# Fitting a helical minibinder to a bacterial HU protein

This site posed a problem of mixed chemistry. Aliphatic side chains on its helices and neighboring strands lay among threonines and charged residues, so a binder had to cover nonpolar surface while accommodating the polar groups around it. The target was an HU family DNA-binding protein from Bacillales, and the binder was a 63-residue miniprotein that met it with two helices and the loop between them.

Target sequence: MNTVALAKKVQAELEELVNTKLTTDKARAIVDTIFNTIGDTIATNEKVSITRFGDFAKSERVARKGCNPQTGEEMMIPAFYVAKFKAAKALKEKIK

Starting binder: SRREQQVRLLRALIPRFIENAKKQGDERSFLRAALAALRRIFGPPSGEEARELLERFERYIDS

The two are predicted to dock like this:
Amino acid sequence: MNTVALAKKVQAELEELVNTKLTTDKARAIVDTIFNTIGDTIATNEKVSITRFGDFAKSERVARKGCNPQTGEEMMIPAFYVAKFKAAKALKEKIK
Amino acid sequence: SRREQQVRLLRALIPRFIENAKKQGDERSFLRAALAALRRIFGPPSGEEARELLERFERYIDS
């Protein structure tokens, strides 16, 4: 499922909630605003928590020792950042 | 805290929805759908500040 397909599902739900037709473009814009805001927020090292769904965060992987795959010699793997998601209990129960 | 994080997310989302609405051609329809999405995501407000933010947003939409 891509973003357009998700937006159509969201459109159907929102139309029922507001009892008014929407365009897919408006539903897409709502979805994009939510996820872009989550991304921008975690980029500032602030965690985003969505009740009954989970937490989004930026996490640092510290520098560590590794091996050069061509020579086998010891090397340092530099620190880097990852986006991390931790599912809430309610979401874990839903997908059992 | 979870209550504080909800308030911070609302403070980030609401202005972005308002800004995006100016691009949509039917601002009120877009913003009513955005408010419905926020209520669906968060459920009942976790405290007074979150409730006031959502009520203020709703008044803005209806103005």

All structures and outcomes described here are model predictions, and none has been checked by experiment. Each mutant was made from the current lead and compared with it.

## The face around target Ile30 and Thr33

Changing Ala34 to Ile, in the binder's second helix, was predicted to be severely damaging. The alanine had rested against target Ile30, and the mutant could not be placed on the target with confidence. Probably the helices approached too closely here to admit a branched side chain.

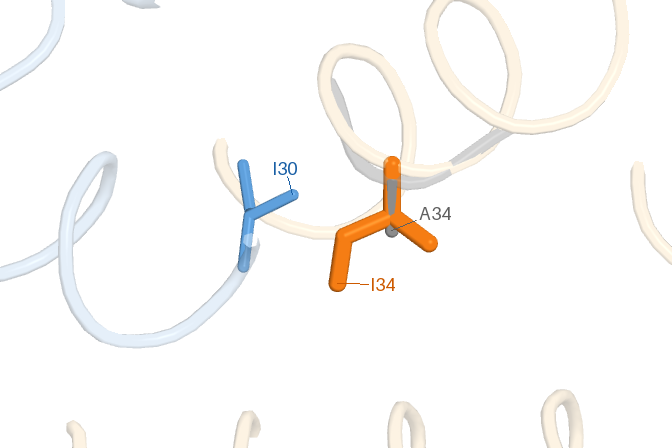
Binder Ala34 to Ile beside target Ile30, with the old side chain gray, the new one orange and target residues blue, as in all the close-ups. Here and below, any dashes link polar atoms that lie close in one sampled model; only those that persist from model to model count as bonds in the text.

Asn20 to Glu, in the first helix, ranked better and became the current lead. Asparagine had hydrogen-bonded to target Thr33, whereas glutamate lay against target Ala29. Its extra methylene may have supplied packing worth more than an exposed hydrogen bond.

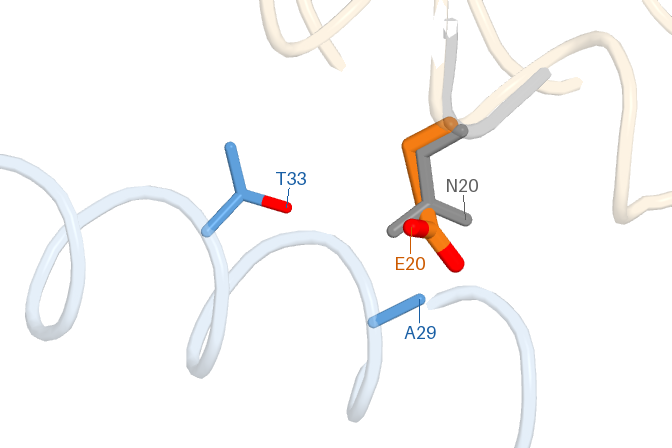
Binder Asn20 to Glu, with target Ala29 and Thr33.

## The first helix and its adjoining loop

With Leu9 to Arg, the modelled interaction got much weaker. Leucine had packed against Val48 on a target strand. Arginine kept that contact, adding a salt bridge to target Glu46 and a hydrogen bond to the backbone of target Lys47. Elsewhere, binder Phe42 reached target Ile50, and binder Arg40 stopped packing on target Glu13. The new polar contacts apparently did not repay the cost of putting a charge against nonpolar surface.

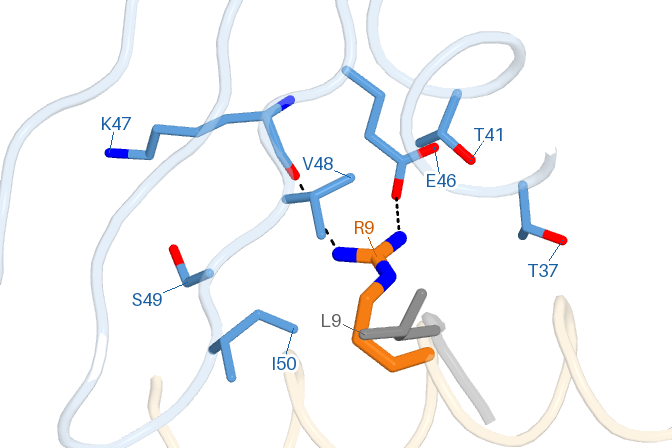
Binder Leu9 to Arg, with target residues including Glu46, Lys47 and Val48.

Arg16 to Thr, further along the first helix, was inferior by the score. Arginine had lain across target Thr37 and Asp40, hydrogen-bonding to the former and forming a salt bridge with the latter. Threonine reached only target Thr33, suggesting that it was too short for this position. The packing of binder Arg40 also lapsed.

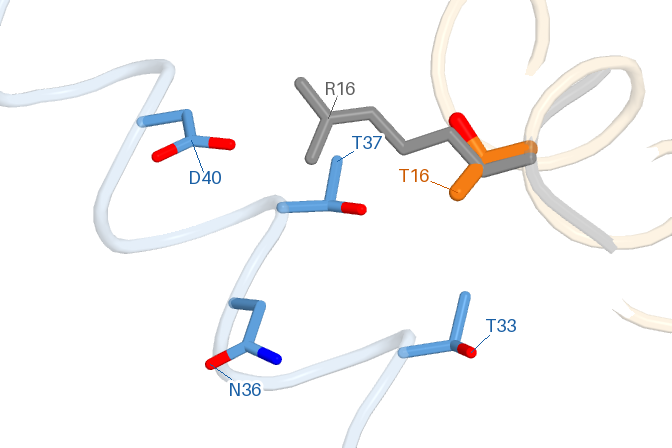
Binder Arg16 to Thr, with target Thr33, Asn36, Thr37 and Asp40.

Shortening Glu20 to Asp ranked worse. The contact with target Ala29 gave way to a hydrogen bond with target Thr33, as asparagine had made. Since both acids carry the same charge, glutamate's advantage probably came from its reach.

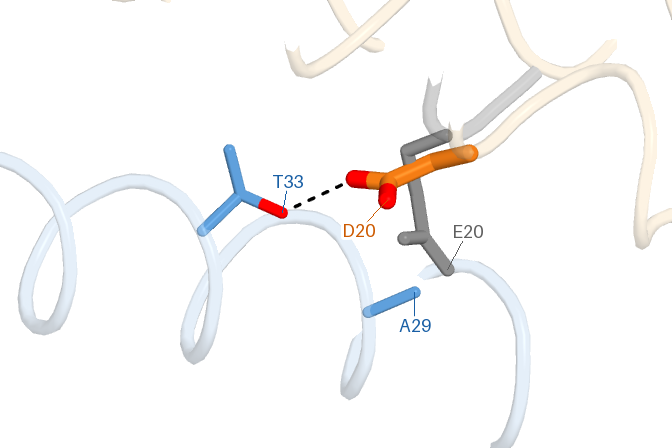
Binder Glu20 to Asp, with target Ala29 and Thr33.

In the binder's loop, Asp26 to Lys was far inferior by the score. The aspartate had formed a salt bridge with the target's own Lys26 in the starting design, though it only grazed it in the current lead. The mutant had no reliable placement, perhaps because the two lysines repelled each other or the loop lost its shape.

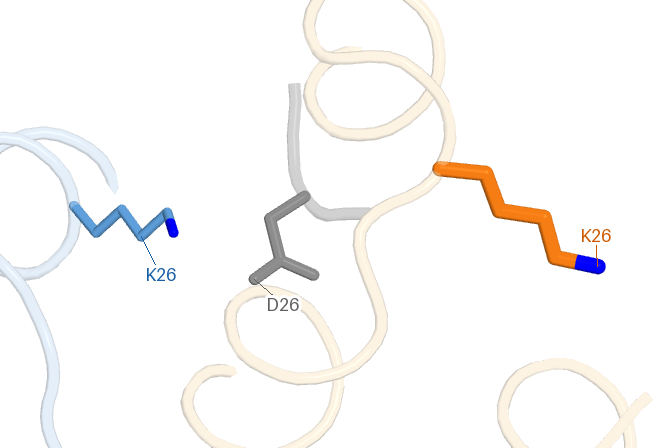
Binder Asp26 to Lys near target Lys26, with the mutant laid onto the earlier design's pose.

Leu13 to Asp, midway along the first helix, greatly weakened the modelled interaction. Leucine had covered target Ile34 and Thr37. Aspartate still touched the threonine and hydrogen-bonded to it, but left the isoleucine. Nearby, binder Gln5 switched its hydrogen bond from target Ser49 to the backbone of target Lys47. Stripping water from a carboxylate is costly, which likely compounded the lost hydrophobic packing.

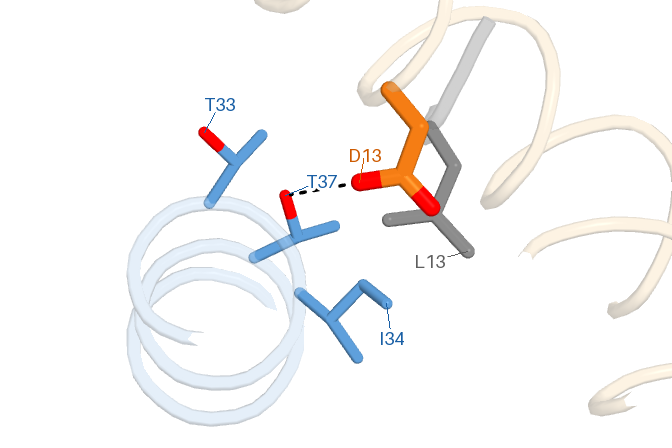
Binder Leu13 to Asp, with target Thr33, Ile34 and Thr37.

## Across the two binder helices

The combination of Ala12 to Arg, Phe17 to Tyr, Arg32 to Tyr and Phe42 to Met ranked about level with the current lead and was not kept. In the first helix, Arg12 gained packing on target Thr41 and a salt bridge to target Glu46. Tyr17 retained phenylalanine's contacts with target Ile30 and Thr33 and hydrogen-bonded to the Ile30 backbone, but lost target Ile34. Both second-helix positions stayed peripheral, and binder Leu9 came off target Val48. Gains and losses may have cancelled.

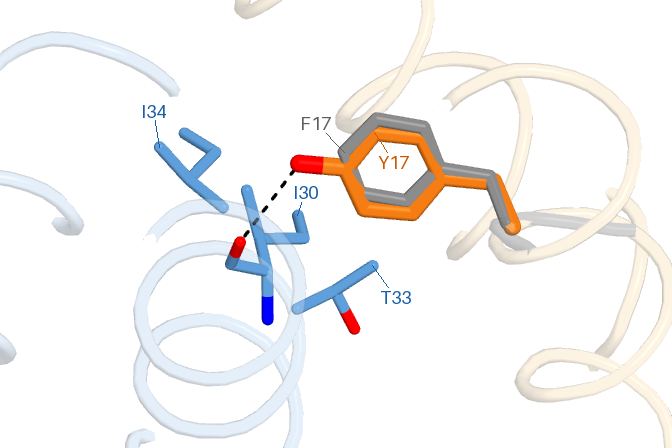
Binder Phe17 to Tyr, with target Ile30, Thr33 and Ile34.

Ala34 to Val ranked far worse. The alanine only brushed target Ile30 in this lead, yet valine, like isoleucine, left the complex without a dependable arrangement. Both branch at the beta carbon, which could crowd the interface and suits a helix less well than alanine does.

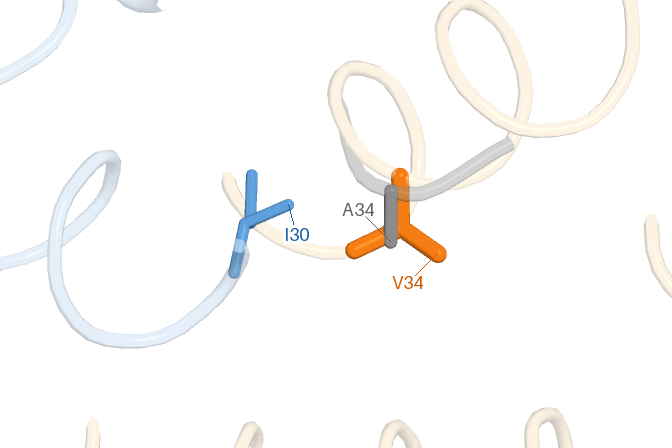
Binder Ala34 to Val, with target Ile30.

Ile41 to Leu, near the end of the second helix, was predicted to be tolerated, with no clear gain, so isoleucine stayed. Packing moved from target Ile34 to target Ile50, apparently an even exchange of hydrophobic partners.

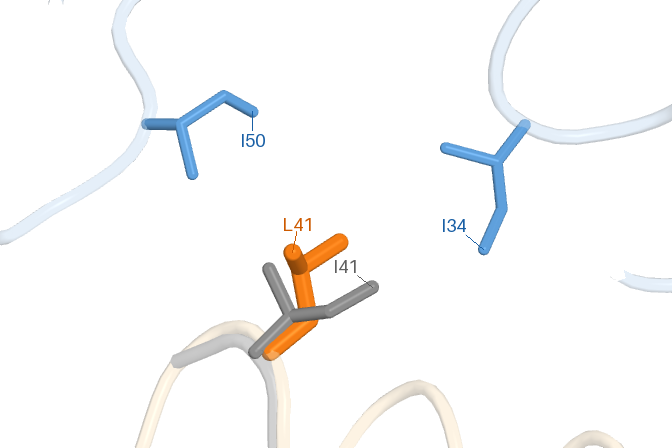
Binder Ile41 to Leu, with target Ile34 and Ile50.

Phe30 to Trp, early in that helix, strengthened the modelled interaction and was carried forward. Tryptophan kept the packing on target Lys26, Ala29 and Ile30 and added a hydrogen bond to the Lys26 backbone, something an indole NH can do and a phenyl ring cannot. That bond and the broader ring seem to have outweighed the loss of packing by binder Glu20 and Gln24.

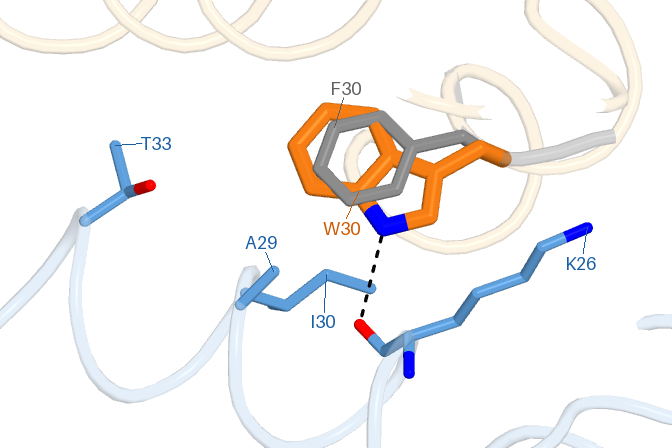
Binder Phe30 to Trp, with target Lys26, Ala29, Ile30 and Thr33.

Together, Arg2 to Leu, Ser29 to Thr, Ala34 to Val and Arg40 to Asn were predicted to be highly damaging. No trustworthy complex emerged. The mutations removed the arginines that had formed salt bridges from binder position 2 to target Asp55 and from position 40 to target Glu13, while Ser29 had merely skimmed target Thr20. Valine next to target Ile30 had already been harmful alone, so the other mutations could not be judged.

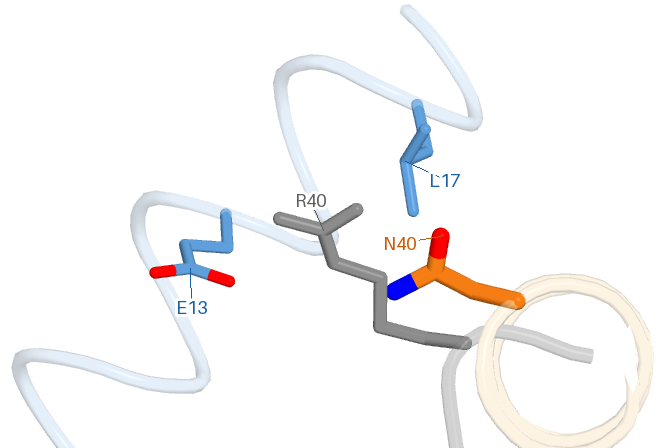
Binder Arg40 to Asn, with target Glu13 and Leu17.

## The strand edge and the central patch

Gln6 to Tyr, early in the first helix, ranked worse. Neither side chain touched the target consistently. Binder Gln5 lost its packing on target Ser49 and binder Phe42 gained contact with target Ile50, but these shifts did not clearly explain the result.

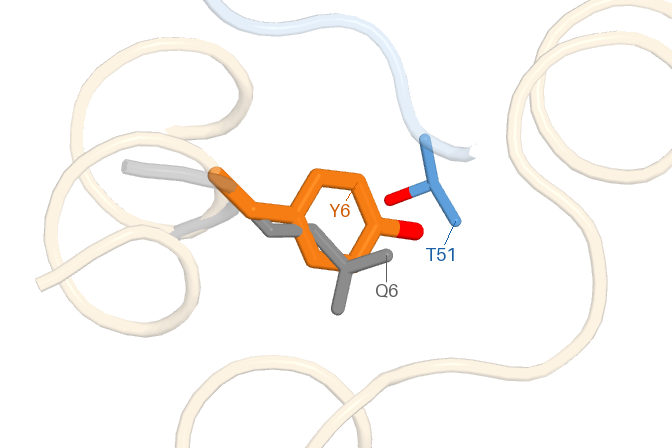
Binder Gln6 to Tyr, with target Thr51.

The modelled interaction became far weaker with Leu13 to Phe, Glu20 to Gly, Ala33 to Ser and Ala36 to Met. Phe13 still covered target Ile34 and Thr37, Ser33 still met target Leu22, and Met36 extended from target Leu17 to Val18. Gly20 made no lasting contact. However, binder Phe17 lost target Ile34, and binder Ala34 lost target Ile30. Added bulk may have displaced the helices, or glycine may have loosened the first, but no single cause was isolated.

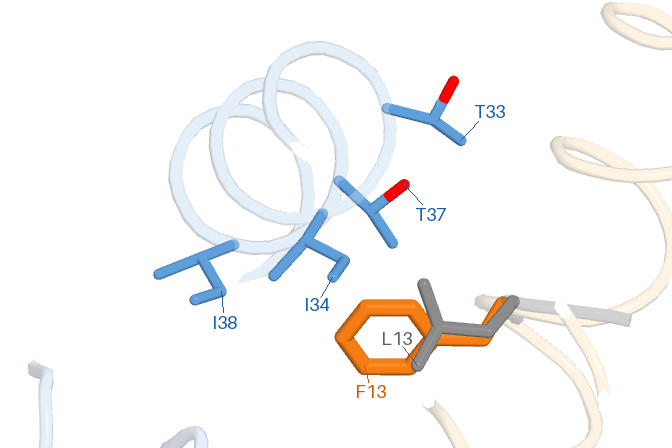
Binder Leu13 to Phe, with target Thr33, Ile34, Thr37 and Ile38.

Arg16 to Glu left the score essentially unchanged, and arginine was retained. Glutamate gave up the salt bridge to target Asp40 but still packed on target Thr37. Threonine had lost both, so a side chain long enough to cover Thr37 seemed to matter more than its charge.

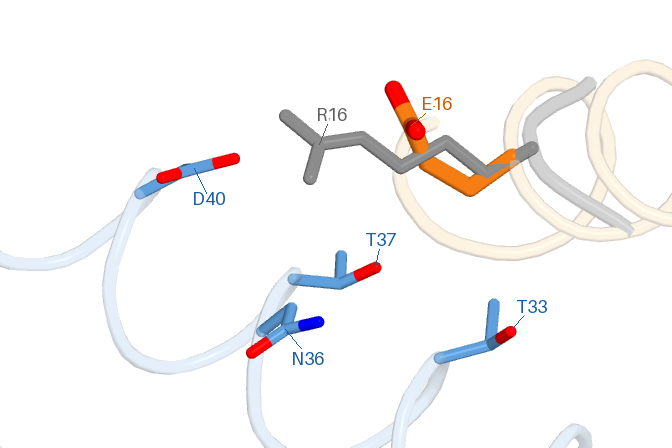
Binder Arg16 to Glu, with target Thr33, Asn36, Thr37 and Asp40.

A mutant carrying Arg16 to His, Glu20 to Leu, Ala36 to Ile and Ile41 to Asp ranked much worse. Its position on the target was too uncertain to read new contacts. Previously, Arg16 had engaged target Thr37 and Asp40, Ala36 had met target Leu17, and Glu20 and Ile41 had made only light contact. A carboxylate near target Ile34 and Ile50 was one plausible culprit, and crowding at Leu17 another.

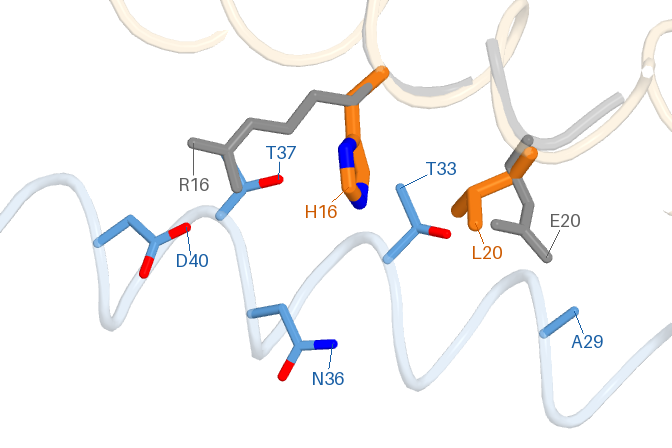
Binder Arg16 to His and Glu20 to Leu near target Ala29, Thr33, Asn36, Thr37 and Asp40, with the mutant laid onto the earlier design's pose.

## The polar rim

Arg2 to Asn, Arg8 to Lys, Glu20 to Val and Gly43 to Arg were jointly predicted to be advantageous, and this mutant became the current lead. Asn2 packed on target Ser49 in place of arginine's salt bridge to target Asp55, while Lys8 preserved the bridge to target Glu46. Val20 stayed in light contact with target Ala29 and Thr33, and Arg43, in a loop, found no steady partner. Binder Gln6 gained a hydrogen bond to target Thr51 as binder Gln5 lost its bond to Ser49. The first helix may have settled better against the strand, though the credit could not be divided.

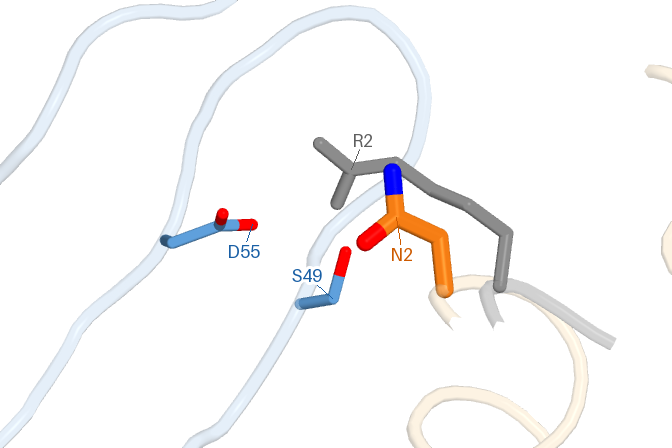
Binder Arg2 to Asn, with target Ser49 and Asp55.

Returning Lys8 to Arg made little difference to the ranking, and lysine stayed. Arginine kept the salt bridge to target Glu46 and also packed against it, while the backbone of binder Gly25 lost a hydrogen bond to target Lys26. Either cation appeared to serve.

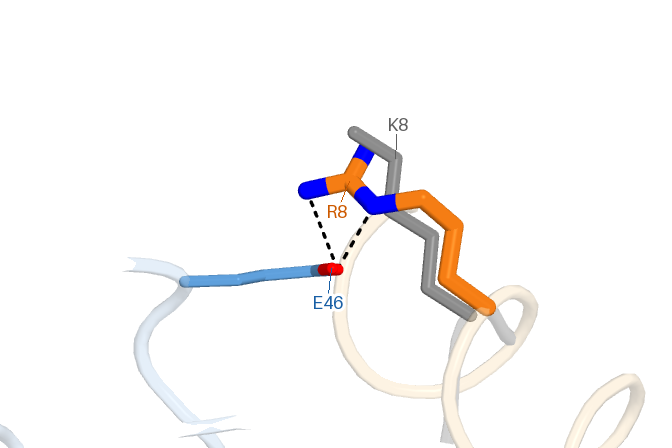
Binder Lys8 to Arg, with target Glu46.

## What this target wants

The best design carried Asn2, Lys8, Val20, Trp30 and Arg43 in place of the original residues. It ranked far better than the start, and its interface was predicted with confidence.

Final binder: SNREQQVKLLRALIPRFIEVAKKQGDERSWLRAALAALRRIFRPPSGEEARELLERFERYIDS

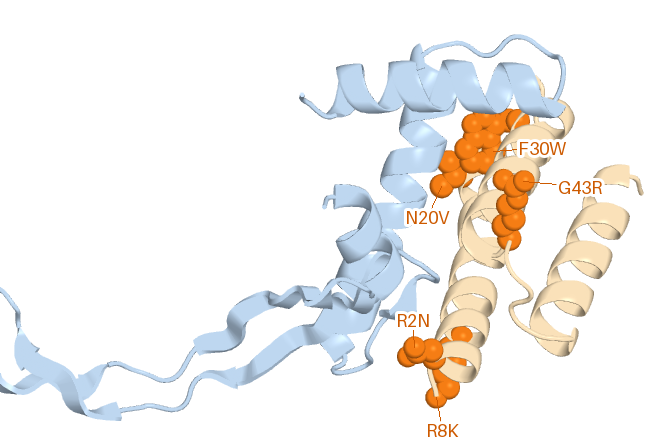
The final complex, with the target pale blue, the binder pale orange and the side chains that differ from the start as orange spheres.

The predictions favored a hydrophobic center, with binder Leu9 on target Val48, Leu13 on target Ile34 and Thr37, and Phe17 on target Ile30, Thr33 and Ile34. Binder position 41 accepted isoleucine or leucine. At position 30 they preferred tryptophan, which combined packing with a hydrogen bond to the backbone of target Lys26. They favored alanine at position 34, against target Ile30. Binder alanines 33, 36 and 37 also stayed, facing target leucines, although none was tested alone.

At the rim, the models favored a long side chain at binder position 16 over target Thr37, and accepted lysine or arginine at position 8 beside target Glu46. Binder Arg40 remained paired with target Glu13. The changes to avoid, by these predictions, were charges at binder positions 9 and 13, beta-branched residues at 34, lysine at 26 and tyrosine at 6. New hydrogen bonds and salt bridges did not compensate for putting a charge into the nonpolar center.